# Mutations in a minibinder against a sigma factor region 4 domain

The target is an RNA polymerase sigma factor 70 region 4 type 2 domain-containing protein from Sphingomonadales.

Target sequence: MGEPSQQLRAAYDAAMARIPVVTRAIFLMHRVDDLSYAEIAHRLSISDSAVQACVAEALGMIAAILDGGVSKRWRNTDIAPAESDLRRRYRASCQERLRALGHSEPLAWDSGCDDDLIVNIAFLQTLPAPVLETFLLSRVDGLNYRQIAKRMWTLPFVVRRRMLYVVRSLDRQPMTFEQWLRAGALAKDLTT

Starting minibinder: VDFEALYRMRDAATTLESIMELFKYAARIYKSQIENGGPPDEISELLQLVNQLLDMAQEKAANQ

In silico complex, binder last:
Amino acid sequence: MGEPSQQLRAAYDAAMARIPVVTRAIFLMHRVDDLSYAEIAHRLSISDSAVQACVAEALGMIAAILDGGVSKRWRNTDIAPAESDLRRRYRASCQERLRALGHSEPLAWDSGCDDDLIVNIAFLQTLPAPVLETFLLSRVDGLNYRQIAKRMWTLPFVVRRRMLYVVRSLDRQPMTFEQWLRAGALAKDLTT
Amino acid sequence: VDFEALYRMRDAATTLESIMELFKYAARIYKSQIENGGPPDEISELLQLVNQLLDMAQEKAANQ
Repeated sequence: MGEPSQQLRAAYDAAMARIPVVTRAIFLMHRVDDLSYAEIAHRLSISDSAVQACVAEALGMIAAILDGGVSKRWRNTDIAPAESDLRRRYRASCQERLRALGHSEPLAWDSGCDDDLIVNIAFLQTLPAPVLETFLLSRVDGLNYRQIAKRMWTLPFVVRRRMLYVVRSLDRQPMTFEQWLRAGALAKDLTT
Repeated sequence: VDFEALYRMRDAATTLESIMELFKYAARIYKSQIENGGPPDEISELLQLVNQLLDMAQEKAANQ
């Protein structure tokens, strides 16, 4: 039994899940994607000092959690403005993408819901009504394809085709905020 | 920052526990240097060391 090493791995994974999303994304761009502070700052269009502060916050949170302590958000004058700027830019990007997919209504950013959830709901609303209903019956109500076909007075192959439509539509789904941050490091230009 | 002492501690850290304790110590120094505007060359060197220690710990944990 690798109890100490298993505990360390679990603590590290728990720390990563608890790190704020911008700080985590920047830390992973540095640690996993092997990008320098300057490269990250350039790709995300934020200050070098904000990137440095996010990496320091992530490392401090990991260290605190491994000590058995409470990890607290670092009060830093560069982190909060960068987070706010990135969040605003993400929301604008999502709104533009969803408008191109046919979602014309303003998104409910002030609803108190997580931004990723708001975007996902808006994306689902761009699907044709029978496709959306089929998807909801499958994923929310847990019905199999025969049950859905019976419920909707159609055939199982039609249900399968509608679910395939959803799968193909996922390629056009806006990124989550974390994906969008990490893609900024790899994708040069999404504004064409 | 006494990098010779830190490097000697790193070279002496042979157990997962000792590597992790040094990582925590170095991470706290690194954060303090960022907070207080320490010399850029020392901050860069500390970042490299902290990352190395975290790599060493993860590798040691994976091999146990």

All structures and binding outcomes described here are computational predictions, not measurements.

## Binder positions facing the target's Y37 and W74

The first variant is R28E/L47I. In the starting design, the initial baseline, binder R28 forms a salt bridge with target D67, and binder L47 rests against target Y37. The predicted effect is strongly unfavorable for binding, and the variant cannot be placed reliably on the target. Glutamate may repel D67, and isoleucine branches closer to the backbone than leucine, but their effects cannot be separated.

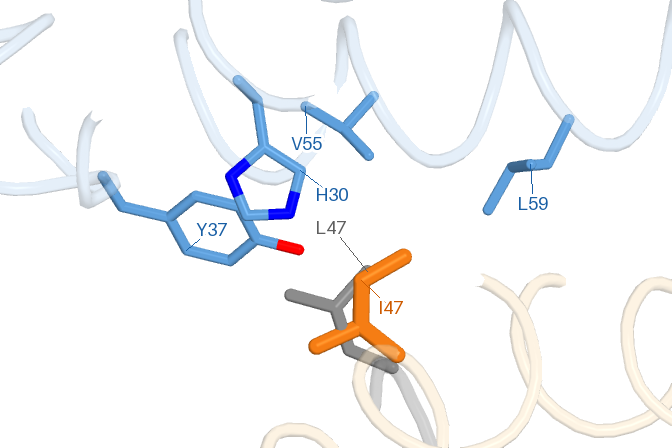
L47I near target H30, Y37, V55 and L59, with the old side chain gray, the new one orange and target residues blue. Dashes in these pictures mark polar contacts in a single prediction; the description keeps to bonds found in a majority of the models.

L47F changes only the leucine beside target Y37. Predicted binding worsens sharply, with no dependable complex. The site may be too confined for an aromatic ring.

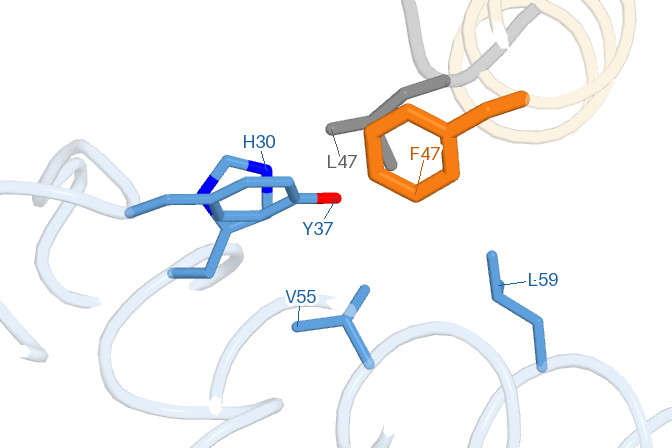
L47F with target H30, Y37, V55 and L59.

I34R replaces a helix 2 isoleucine that touches target Q52, A56 and W74. The model suggests that affinity is much higher than before, and this variant becomes the baseline. The arginine lies against target W74 and hydrogen bonds to the backbone of target R75; a long side chain with a polar tip plausibly suits this loop. Elsewhere, binder E17 and M20 reach target P4, and binder E21 no longer sits near the like charge of target D67. Binder Y30 gains target W74 and loses its hydrogen bond to target Y37, while binder L16 leaves target L8. The benefit may therefore come partly from a wider adjustment of the interface.

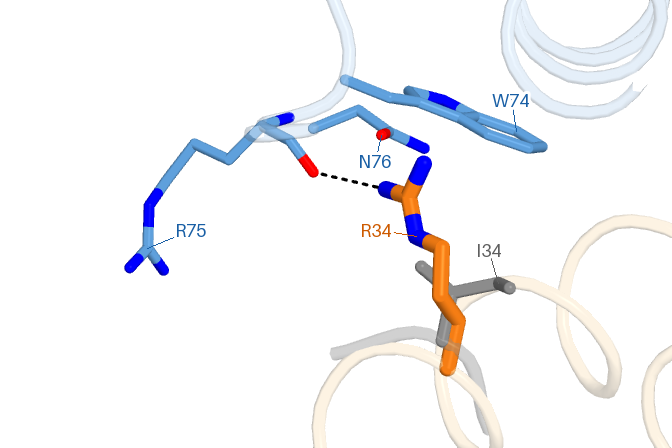
I34R with target W74, R75 and N76, the old binder overlaid on the new pose.

L47I/N51R alters helix 3, where binder L47 now touches target Y37, Q52 and A56. Binder N51 hydrogen bonds to target R31 and Y37 and touches target L59. Modeling suggests that the pair greatly loosens binding, leaving the binder's position uncertain. An arginine beside target R31 could be repelled, although L47I may also contribute.

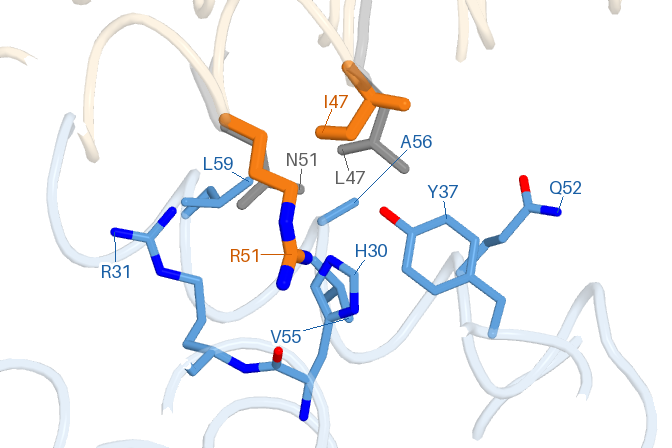
L47I/N51R overlaid on the baseline pose, with target H30, R31, Y37, Q52 and L59.

## The target's N-terminal helix and the surfaces around R31 and L66

L16F/E17Q changes binder L16, which touches target P4 and S5, and binder E17, which touches P4. Introducing the pair brings a steep decline in predicted binding and no trustworthy structure. Phenylalanine may crowd the start of the target helix, but the lost charge at position 17 could matter too.

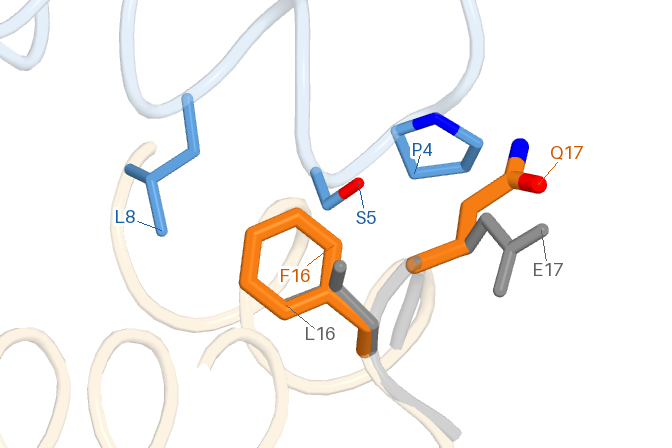
L16F/E17Q overlaid on the baseline pose, with target P4, S5 and L8.

In F23Y/L54Y, the original phenylalanine contacts target I62, A63 and L66, and the leucine contacts target R31 and L59. The variant shows a large loss of predicted affinity, and its docking is unresolved. Both mutations bring a hydroxyl toward largely nonpolar surface, where it may lack a partner; the second also adds bulk.

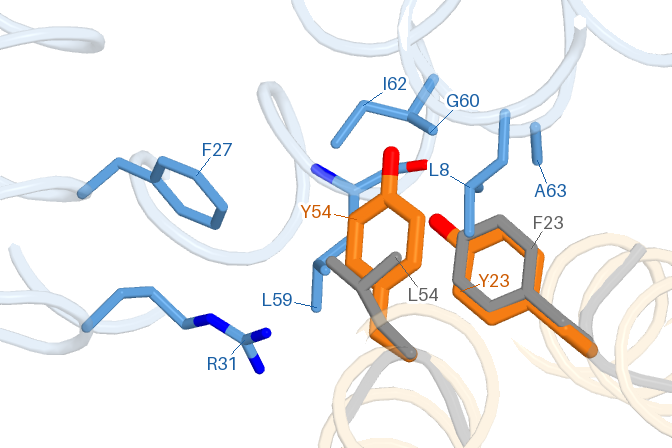
F23Y/L54Y overlaid on the baseline pose, with target R31, L59, I62 and A63.

L16Y alone replaces the leucine next to target P4 and S5. Its computed effect on binding is highly unfavorable, and no credible arrangement emerges. Together with the L16F pair, this suggests that position 16 has little room for a ring.

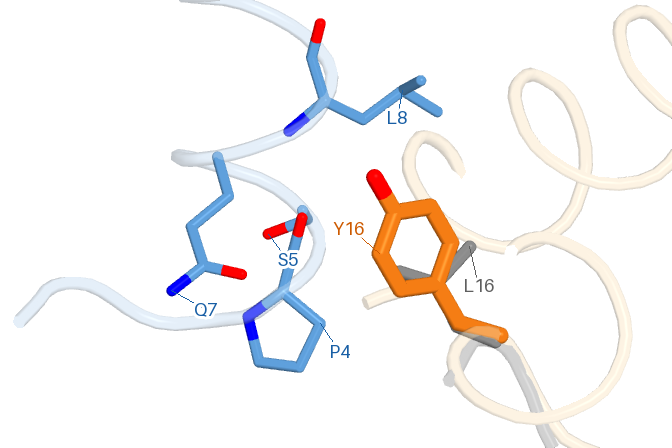
L16Y overlaid on the baseline pose, with target P4, S5, Q7 and L8.

D55R reverses the charge of the binder aspartate that forms a salt bridge with target R31. Binding worsens greatly in the prediction, and the complex is poorly defined. The likely cause is that attraction to R31 becomes repulsion.

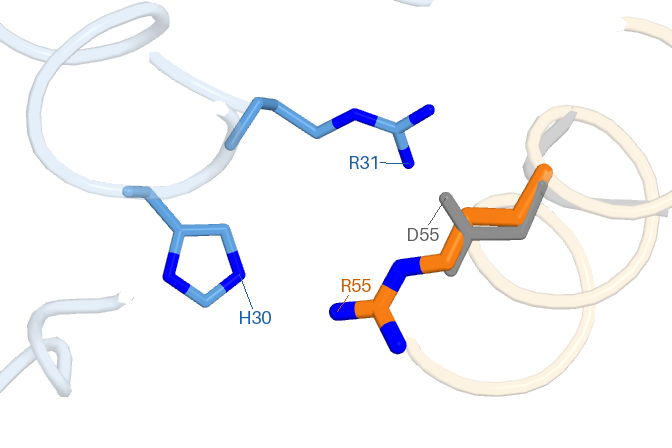
D55R overlaid on the baseline pose, with target H30 and R31.

K24R/D55E preserves both charges. Binder K24 touches target L66 and forms a salt bridge with target D67, while binder D55 pairs with target R31. The model puts affinity far lower than before and does not settle on a binding mode. Charge alone seems insufficient: at one or both positions, side-chain length or shape probably matters.

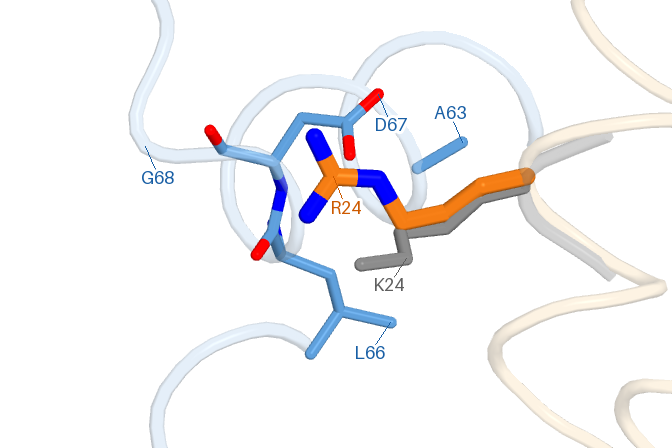
K24R overlaid on the baseline pose, with target A63, L66, D67 and G68.

F23K/Y30N removes aromatic residues from binder helix 2, where F23 covers target I62, A63 and L66, and Y30 meets target A56 and W74. Relative to the baseline, modeled binding is much looser, with no reliable placement. Lysine would bring charge to a hydrophobic patch, and asparagine would cover less surface than tyrosine. Either could account for the result.

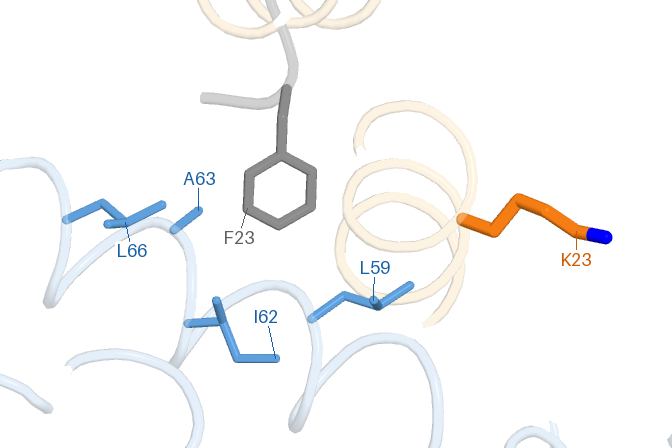
F23K overlaid on the baseline pose, with target L59, I62, A63 and L66.

N51L/Q58W replaces binder amides that both hydrogen bond to target R31, with N51 also bonding to target Y37. These mutations bring a marked decline in expected binding, and the new contacts cannot be established. Leucine has no polar side-chain group and tryptophan is much larger than glutamine, so the pair probably disrupts this polar network.

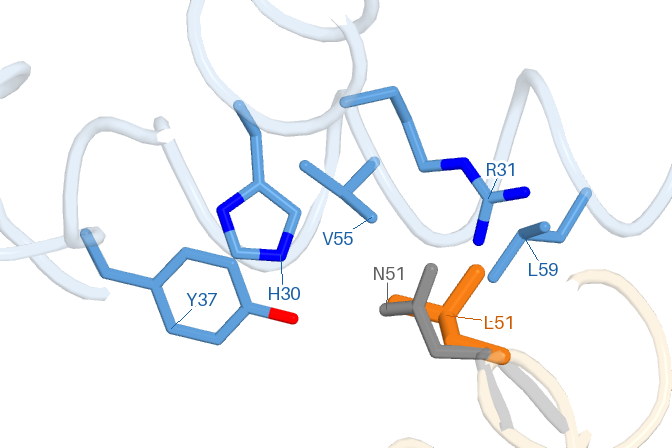
N51L overlaid on the baseline pose, with target H30, R31, Y37, V55 and L59.

R28F/A61I alters the binder arginine paired with target D67 and the binder alanine beside target S5. Predicted affinity suffers a large loss, and the binder's orientation is unclear. Losing the salt bridge and crowding S5 are both possible explanations.

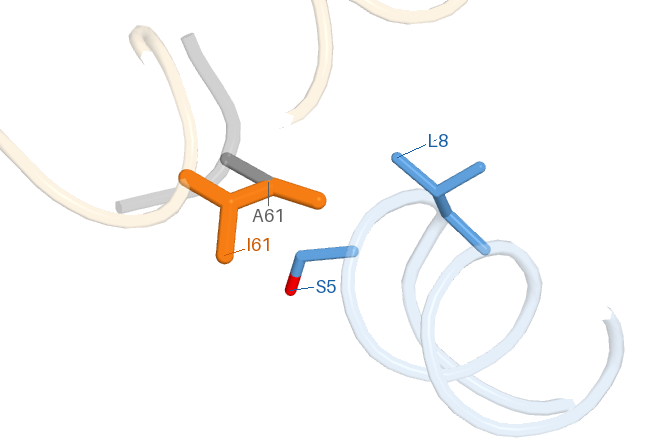
A61I overlaid on the baseline pose, with target S5 and L8.

F23Q/K31E changes the phenylalanine over target I62, A63 and L66, and the binder lysine lying against target W74. The modeled effect is very unfavorable for binding, without a convincing complex. Glutamine offers less nonpolar surface, and glutamate suits a tryptophan face less well than lysine. Every substitution of F23 adds polarity, which may be a shared liability, but none is tested alone.

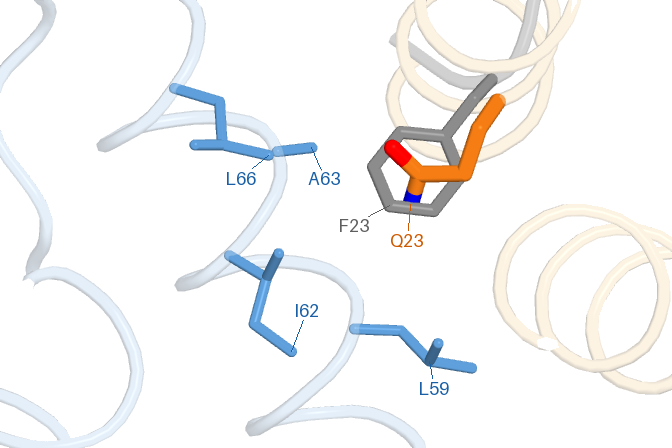
F23Q with target L59, I62, A63 and L66.

L54V shortens the binder leucine that contacts target R31 and L59. Computed binding worsens substantially, and the pose is uncertain. Valine may fall short of these partners or destabilize the helix. With the earlier L54Y pair, this suggests a preference for leucine's particular shape.

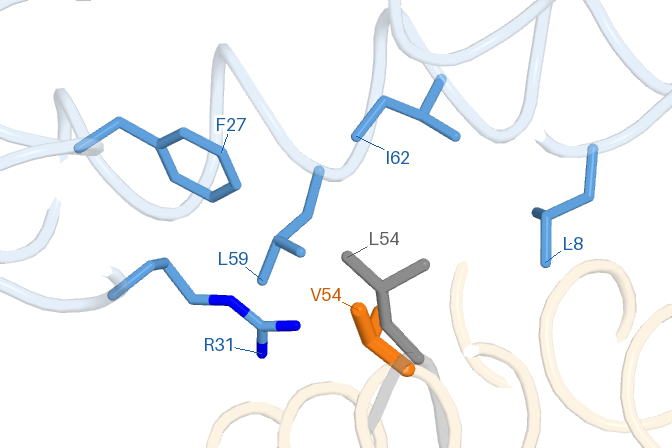
L54V overlaid on the baseline pose, with target L8, F27, R31, L59 and I62.

## Around the target's L59 and the adjoining surfaces

A27I enlarges a binder alanine that only grazes target A63 and W74. The model suggests that affinity is higher than before, and A27I joins I34R in the baseline. Isoleucine contacts target L59, G60 and A63, probably filling space left open by the small glycine and alanine. Binder K24 also gains contact with A63. The improvement comes even though binder R34 loses its hydrogen bond to target R75 and binder N51 leaves target L59.

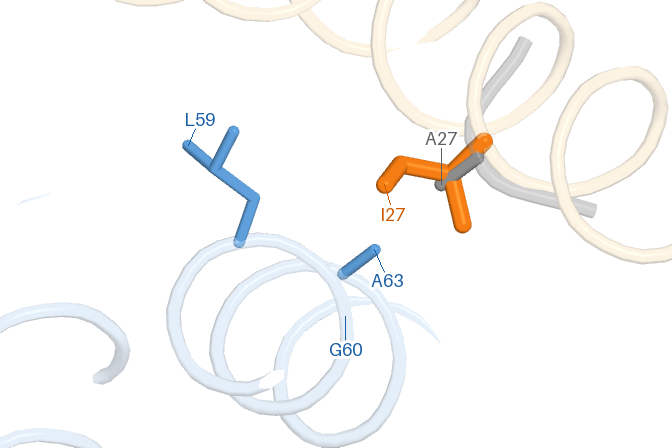
A27I with target L59, G60 and A63.

S32D/N51E changes binder S32, which has no persistent target contact, and binder N51, which hydrogen bonds to target R31 and Y37. The modeled complex suggests tighter binding, and both mutations enter the baseline. E51 keeps the bond to Y37 and the backbone hydrogen bond with R31, and adds a salt bridge to R31. It also lies against and hydrogen bonds to target H30, while binder S44 gains a hydrogen bond to target Q52. D32 makes no lasting contact. A carboxylate plausibly suits these donors better than the arginine or leucine tried earlier, although no variant separates N51E from S32D.

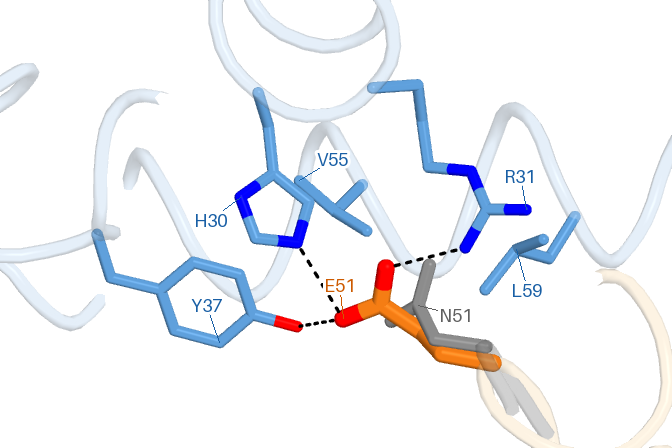
N51E with target H30, R31, Y37, V55 and L59.

L47F is next introduced into this baseline, where the leucine touches target Y37, Q52 and A56. The result is a large decline in predicted binding. Phenylalanine retains those neighbors and adds target V55 and L59, but binder S44 loses its bond to Q52 and binder E51 no longer rests against target H30. The ring may gain its contacts by displacing neighboring interactions, consistent with the earlier L47F result.

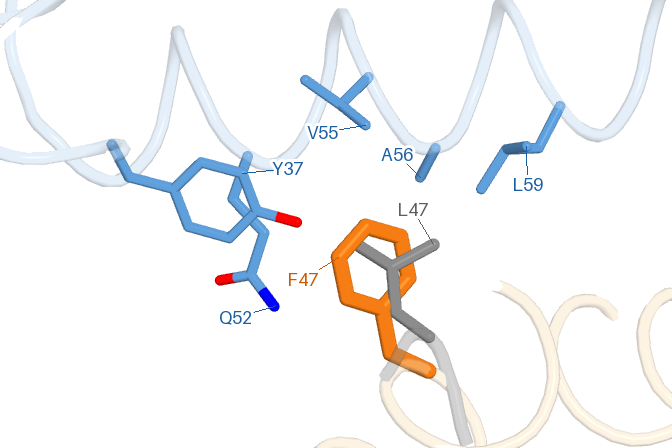
L47F with target Y37, Q52, V55, A56 and L59.

M20L replaces a binder methionine that spans target P4, Q7, L8 and L66. Predicted affinity is about level with the baseline, which is kept. Leucine touches only L8, and the bond between binder S44 and target Q52 disappears. The contacts do not explain why these losses cost so little.

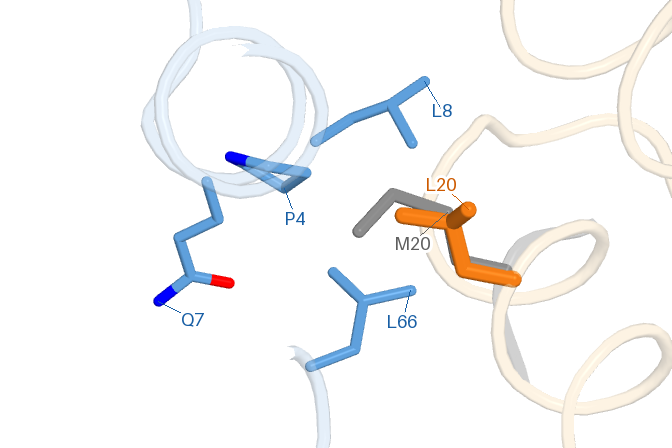
M20L with target P4, Q7, L8 and L66.

## The interface as a whole

The best design carries A27I/S32D/I34R/N51E. Its complex is confidently modeled, and its predicted binding is far better than that of the starting design.

Final sequence: VDFEALYRMRDAATTLESIMELFKYAIRIYKDQRENGGPPDEISELLQLVEQLLDMAQEKAANQ

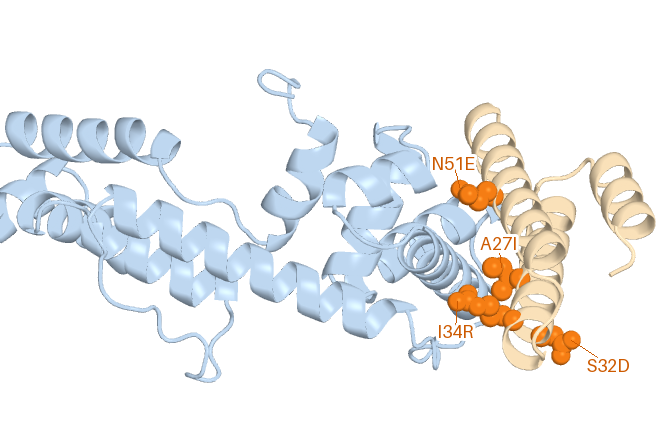
The final complex, with the target pale blue, the binder pale orange and the side chains that differ from the start as orange spheres.

The predictions favor a closely fitted hydrophobic surface over target L59, G60, I62, A63 and L66, supplied by binder F23, I27 and V50. They favor leucine at binder positions 16, 47 and 54, while position 20 accepts methionine or leucine. Near target W74, the preferred design has Y30 and K31, with arginine at 34, although that arginine's initial hydrogen bond does not persist.

On the polar side, the predictions favor acidic E51 and D55 and the amide of Q58 facing target R31, with E51 also engaging target H30 and Y37. Binder K24 supplies the opposite charge to target D67.

The clearest things to avoid are aromatic rings at binder positions 16 and 47, valine at 54 and positive charge at 55. Paired mutations also caution against polar replacements for F23, and against assuming that a salt bridge survives any substitution of like charge.